# Changing a nanobody against PilZ, one residue at a time

The target was the pilus assembly protein PilZ from Marinobacter.

Target sequence: MKLVHEQLGEFVFSTRDISDGGVFIVLGEQVFEPSIGDCVTVQVQGLPVPAPILDMVVVRRTIDGFGLQFADTAE

Starting nanobody, numbered sequentially along the chain: DVQLVESGGGLVQPGGSLRLSCAASESSFGVLSEAWYRQGPGEQRELVAVIILGRVTMYADSVKGRFTISRDNAKNMVYLLMSNLRPEDTAVYYCNRDNKPPWGQGTQVTVSS

Structure prediction before any mutation:
Amino acid sequence: MKLVHEQLGEFVFSTRDISDGGVFIVLGEQVFEPSIGDCVTVQVQGLPVPAPILDMVVVRRTIDGFGLQFADTAE
Amino acid sequence: DVQLVESGGGLVQPGGSLRLSCAASESSFGVLSEAWYRQGPGEQRELVAVIILGRVTMYADSVKGRFTISRDNAKNMVYLLMSNLRPEDTAVYYCNRDNKPPWGQGTQVTVSS
Repeated sequence: MKLVHEQLGEFVFSTRDISDGGVFIVLGEQVFEPSIGDCVTVQVQGLPVPAPILDMVVVRRTIDGFGLQFADTAE
Repeated sequence: DVQLVESGGGLVQPGGSLRLSCAASESSFGVLSEAWYRQGPGEQRELVAVIILGRVTMYADSVKGRFTISRDNAKNMVYLLMSNLRPEDTAVYYCNRDNKPPWGQGTQVTVSS
């Protein structure tokens, strides 16, 4: 999954948990240190046509990675 | 290792409706997309409908307003509700995860008067 943060740049992450309200991304070896509440855009890769670019918000950080929530549900 | 089994196909008259079902042997944990594809005679497999991140839907222009993709998380099921069917919708329909193997046997849909 491709992720773009306006200040920190562009990244490709794997995901672990996908639920109604959010996505957990796995940090791995990459350096990505957003603040809680930062807005990002994501785009799923690998489809035969371009996937929609989706707005998400960083809502959680753990030792393994961080949680994103869909911006229209983050209120 | 996941097994995907399509069902619900058949012969239907133009203007008719069908609901296809996709049964998966494993949960959708970590699955980014779940989709229906179709392949008509002598044609390449094309994307028909997709659910992205369990929430965002996208459709091929040829089926917009007529087809609806949905899922039931508790049952590991994905559905394709097809309405107002046309002869050009005749194809073998496949469900798939993340646009990669495995592909099932598919289910034949034939729209003919």

All structures here were computed, so every effect on binding is a prediction, not a measurement.

1. L32N, in CDR1, left predicted affinity about level with the starting design. Leucine had packed against the target's Thr15 and Val44. Asparagine kept the Val44 contact and hydrogen-bonded to Thr15, while the binder's Asn73 gained a hydrogen bond to target Asp20. The polar gains may only have offset the lost packing, and the change was dropped.

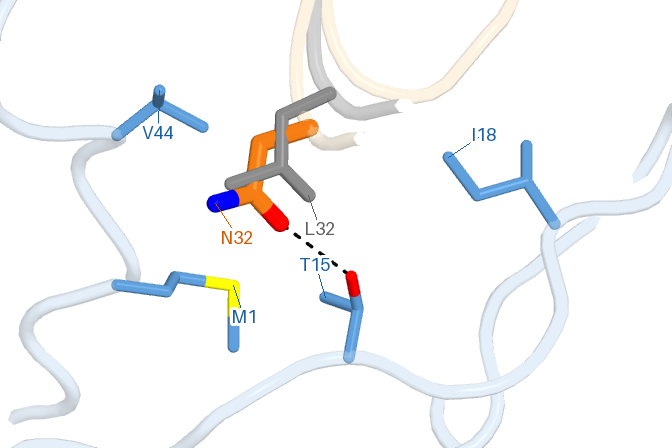
L32N near target Met1, Thr15, Ile18 and Val44, with the old side chain gray, the new one orange and target residues blue. Throughout, dashed lines are the polar contacts of just the one model drawn; some don't hold up in repeat predictions, and the text doesn't count them.

2. N99D, in CDR3, was predicted to diminish binding. Aspartate still lay against the target's Pro48 but lost asparagine's hydrogen bond to the Gly46 backbone, probably because it has no amide NH to donate. The binder's Met58 also lost contact with target Val49. Asn99 stayed.

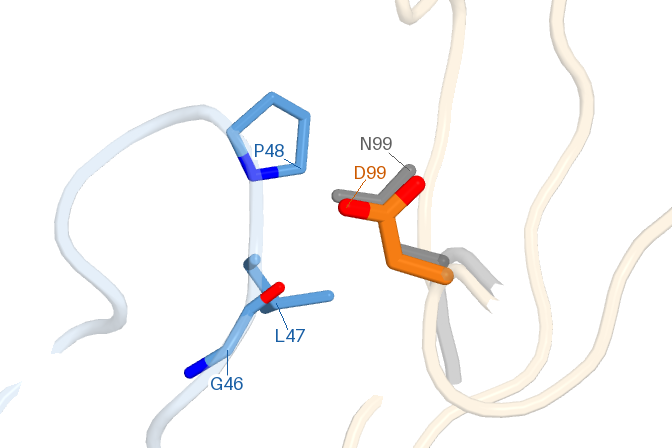
N99D beside target Gly46, Leu47 and Pro48.

3. With V56P, in CDR2, predicted affinity decreased sharply. Valine had rested on the target's Leu54, whereas the proline design could not be placed on the target with confidence. Proline restricts the backbone and removes its NH, so it may have distorted CDR2. Valine was retained.

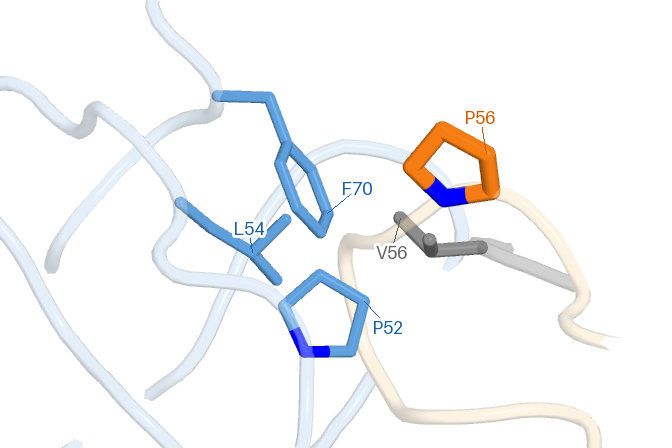
V56P laid onto the earlier design's pose, with target Pro52, Leu54 and Phe70.

4. Predicted affinity decreased with I52A, also in CDR2. Isoleucine had reached across the target's Val44, Leu47, Ala51 and Pro52, but alanine only grazed Val44. The binder's Leu53 picked up target Leu54, and its Arg55 hydrogen-bonded to the target's Asp20 backbone. These gains apparently could not make up for an underfilled hydrophobic patch, and Ile52 remained.

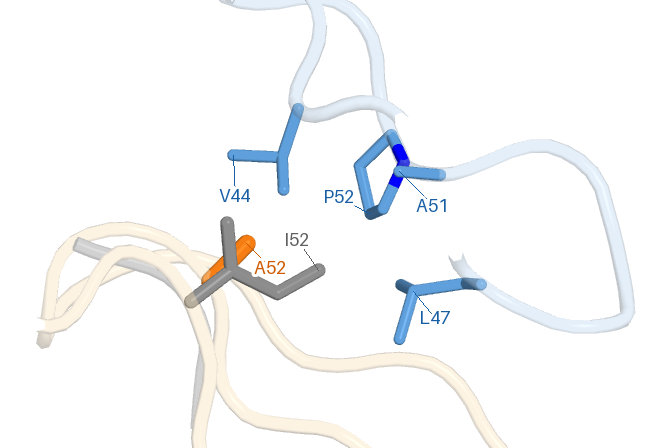
I52A among target Val44, Leu47, Ala51 and Pro52.

5. F29Y, in CDR1, made little difference to predicted binding. Tyrosine lay against the target's Arg16 and Asp17 as phenylalanine had, and added a hydrogen bond to Asp17. Such a bond may gain little when water can serve the same groups. The starting design remained the best so far.

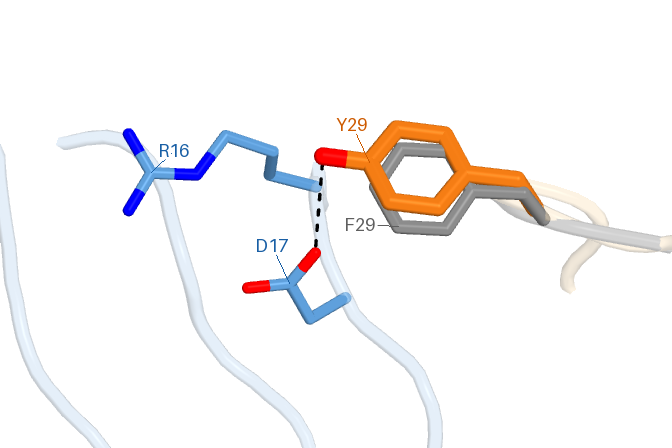
F29Y next to target Arg16 and Asp17.

6. Predicted affinity held steady with K100E, in CDR3. Neither lysine nor glutamate made a consistent contact with the target, which likely explains why reversing the charge mattered so little. The change was not kept.

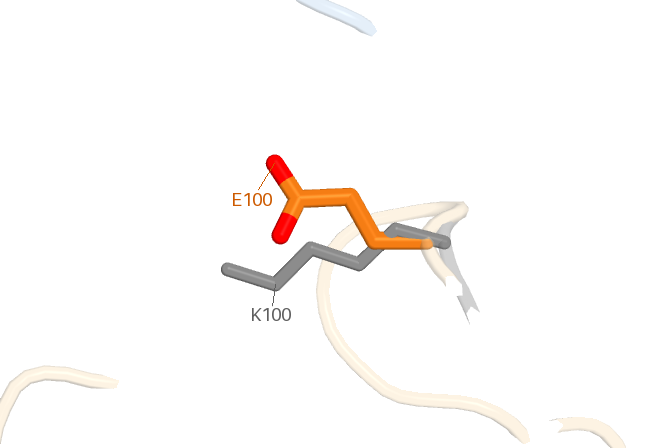
K100E, with no target residue close enough to be drawn.

7. I52V had no clear effect on predicted binding. Valine held on to the target's Val44 but gave up Leu47, Ala51 and Pro52, while the binder's Leu53 gained target Leu54. Unlike alanine, a branched valine seemed to fill enough of the patch. Isoleucine stayed in place.

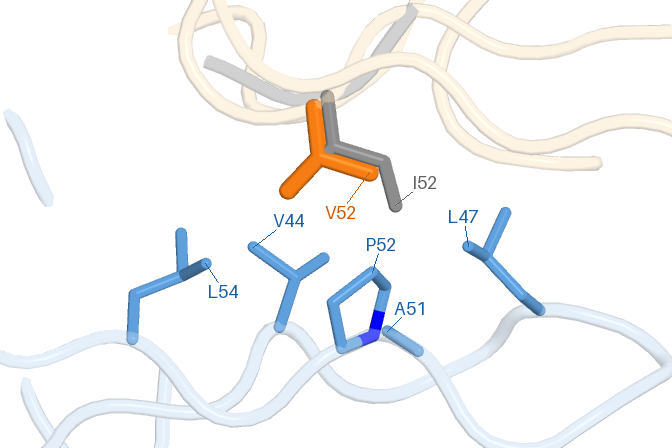
I52V with target Val44, Leu47, Ala51, Pro52 and Leu54.

8. S33N, in CDR1, was predicted to diminish binding. Serine had only brushed the target's Leu47. Asparagine packed against it, but the binder's Asn99 lost its contact with target Pro48. A larger polar group may have been a poor fit beside this nonpolar loop, and serine was retained.

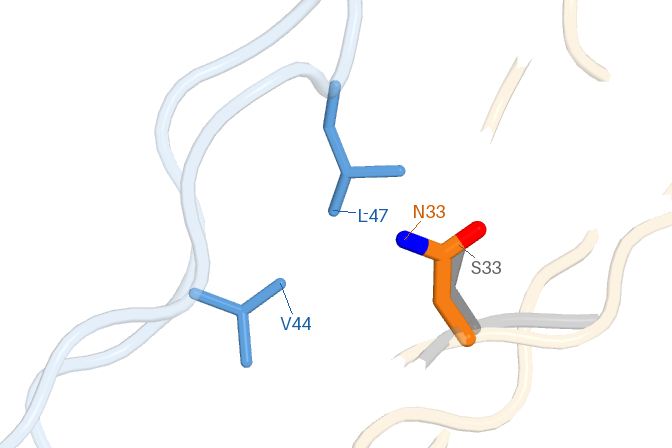
S33N near target Val44 and Leu47.

9. With R55K, in CDR2, predicted affinity was essentially unchanged. Both side chains lay against the target's Phe70, but lysine lacked arginine's salt bridge to Asp72, suggesting that the bridge contributed little. The starting design was still the best so far.

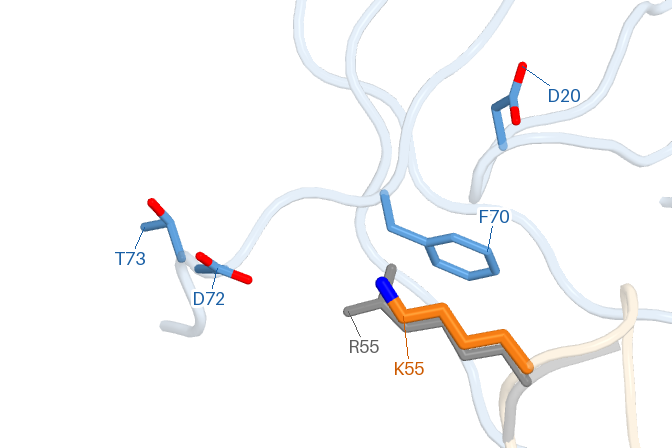
R55K with target Asp20, Phe70, Asp72 and Thr73.

10. G54H, in CDR2, was predicted to boost binding. Glycine, having no side chain, had scarcely reached the target's Ile18. Histidine packed against it, plausibly covering hydrophobic surface that had been left open. This became the best design so far.

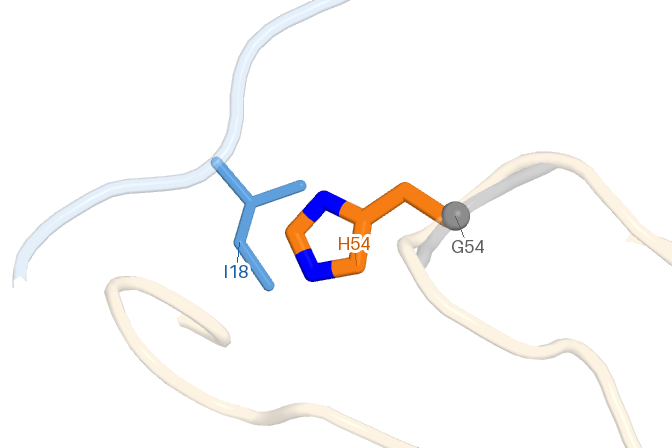
G54H beside target Ile18.

11. Predicted affinity increased when L32E was added to the His54 design. Leucine had been touching the target's Thr15, Ile18 and Val44. Glutamate gave up Ile18 but kept the other contacts and hydrogen-bonded to Thr15, while the binder's Val50 gained target Leu47. Longer than the asparagine tried earlier, glutamate may have been better able to pack and bond at once, though asparagine was tested without His54. The change was carried forward.

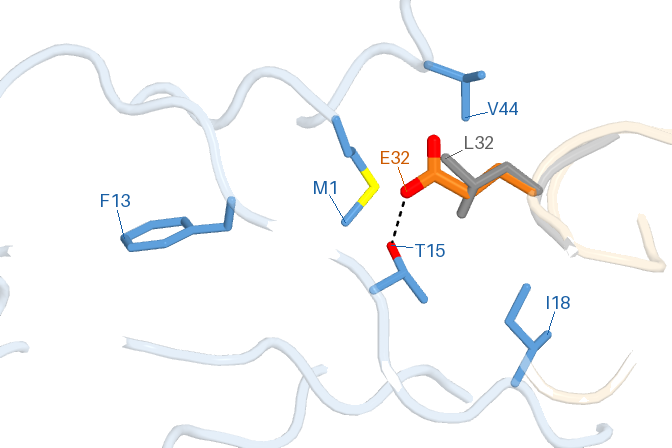
L32E among target Met1, Phe13, Thr15, Ile18 and Val44.

12. G30N, in CDR1, was predicted to boost binding over the best design so far. Like glycine, asparagine only skimmed the target's Thr15, Arg16 and Ile18, so its own contacts did not explain the gain. The binder's Glu32, however, formed a hydrogen bond to the target's Met1 backbone, perhaps because the loop settled differently. Asn30 was kept along with Glu32 and His54.

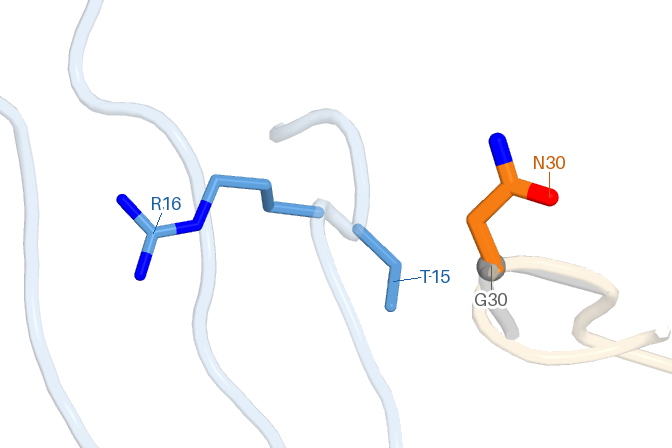
G30N near target Thr15 and Arg16.

13. F29I left predicted affinity about where it was. In the best design so far, Phe29 packed against the target's Arg16 and Asp17, and its backbone hydrogen-bonded to that of Ile18. Isoleucine lost Arg16 but preserved the rest, suggesting that the aromatic ring was dispensable. The change was not adopted.

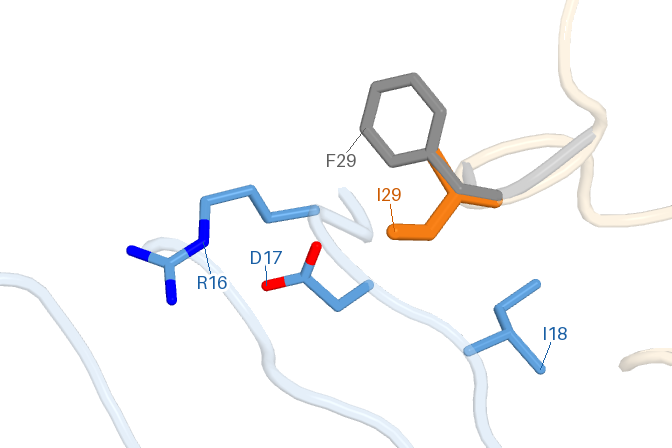
F29I alongside target Arg16, Asp17 and Ile18.

14. H54I brought a large decrease in predicted affinity. Isoleucine kept histidine's contact with the target's Ile18 and added Ser19, and the binder's Leu53 also reached Ile18. However, the binder's Glu32 lost its bond to the target's Met1 backbone. Touching Ile18 was evidently not enough, and a side chain that branches next to the backbone may have strained the CDR2 turn. Histidine stayed.

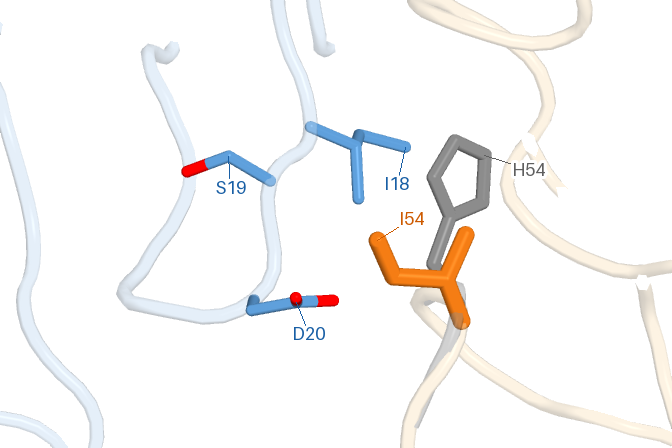
H54I with target Ile18, Ser19 and Asp20.

15. L53M, in CDR2, was predicted to diminish binding. Leucine had nestled among the target's Met1, Val23, Val44 and Phe70, and methionine kept all but Val23. A compact, branched side chain probably fitted this hydrophobic pocket better than a flexible one. Leu53 was retained.

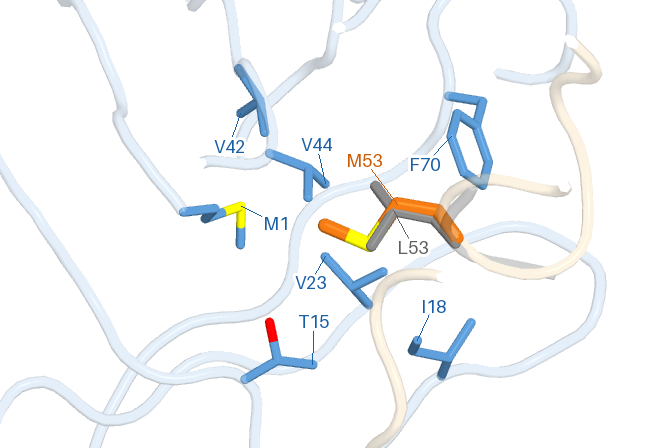
L53M among target residues including Met1, Val23, Val44 and Phe70.

16. Predicted affinity decreased steeply with I52Q. Of isoleucine's target partners, glutamine kept Leu47 and lost Val44, Ala51 and Pro52. The binder's Asn99 also slipped off target Leu47, though its Glu32 gained packing with target Met1. This nonpolar patch likely offered little to satisfy an amide, and the change was discarded.

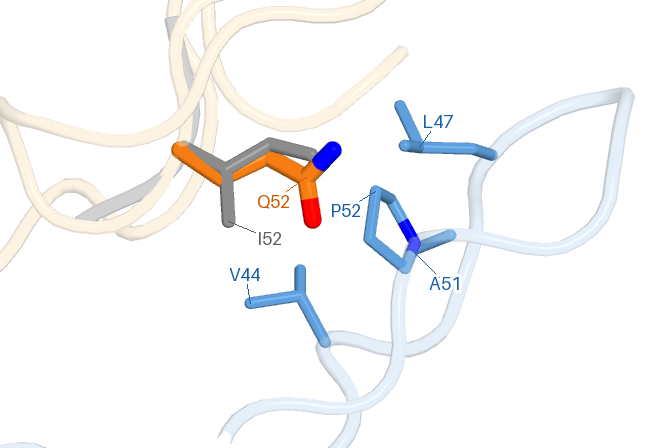
I52Q facing target Val44, Leu47, Ala51 and Pro52.

17. I52K was predicted to diminish binding greatly. Where isoleucine had covered the target's Val44, Leu47, Ala51 and Pro52, lysine yielded no reliable bound arrangement to inspect. Burying a charge among those residues would presumably be costly. The best design so far kept Ile52.

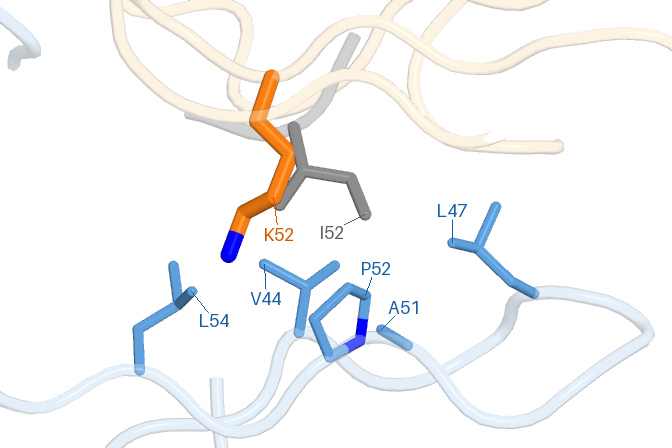
I52K laid onto the earlier design's pose, with target Val44, Leu47, Ala51, Pro52 and Leu54.

18. H54G, a return to the starting residue, caused a large decrease in predicted affinity. Histidine's packing against the target's Ile18 shrank to a glancing touch. The result suggested that His54 still mattered with Asn30 and Glu32 present, and it was kept.

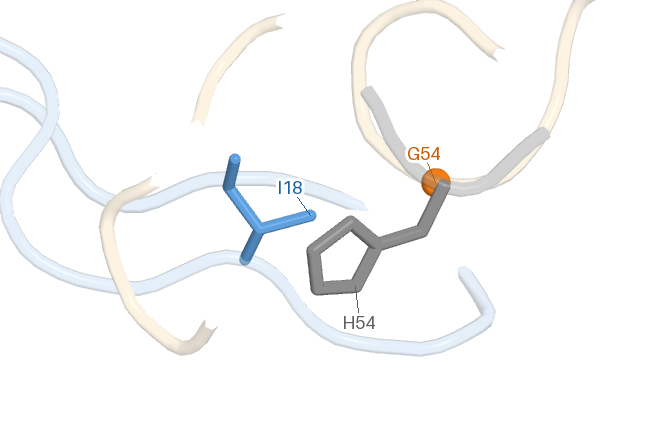
H54G next to target Ile18.

19. With F29L, predicted binding barely moved. Leucine lost phenylalanine's packing against the target's Arg16 and Asp17 but kept the backbone hydrogen bond to Ile18. As with tyrosine and isoleucine, the side chain here seemed to matter little. Phe29 remained.

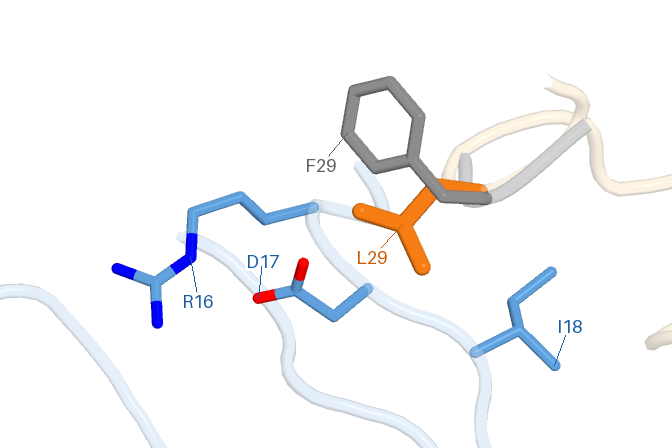
F29L near target Arg16, Asp17 and Ile18.

The best design overall carried G30N, L32E and G54H. Its predicted affinity was far higher than that of the starting nanobody, and its interface was modeled with confidence.

Final sequence: DVQLVESGGGLVQPGGSLRLSCAASESSFNVESEAWYRQGPGEQRELVAVIILHRVTMYADSVKGRFTISRDNAKNMVYLLMSNLRPEDTAVYYCNRDNKPPWGQGTQVTVSS

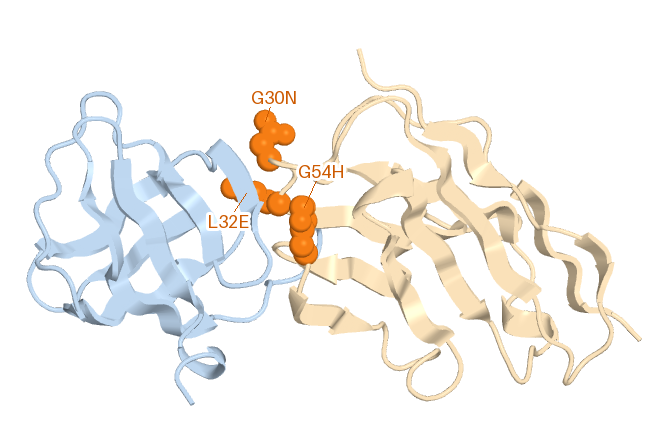
The final complex, with the target pale blue, the binder pale orange and the side chains that differ from the start as orange spheres.

Against this target, the predictions favor a branched, hydrophobic core in CDR2. Binder position 52 suits isoleucine or valine over the target's Val44, and position 53 suits leucine in the pocket formed by Met1, Val23, Val44 and Phe70. Val56 rests on target Leu54. The binder's Tyr37, Leu47, Val50 and Met58, which were never varied, cover the target's loop from Leu47 to Pro52.

Around that core, the predictions favor histidine at binder position 54 against target Ile18, glutamate at 32 bonding to Thr15 and the Met1 backbone, and asparagine at 99 bonding to the Gly46 backbone. Asparagine at 30 also appears helpful, perhaps indirectly. Positions 29, 55 and 100 tolerated the changes tried.

The changes predicted to weaken binding, and so to avoid, were alanine, glutamine or lysine at 52, methionine at 53, glycine or isoleucine at 54, proline at 56, asparagine at 33 and aspartate at 99.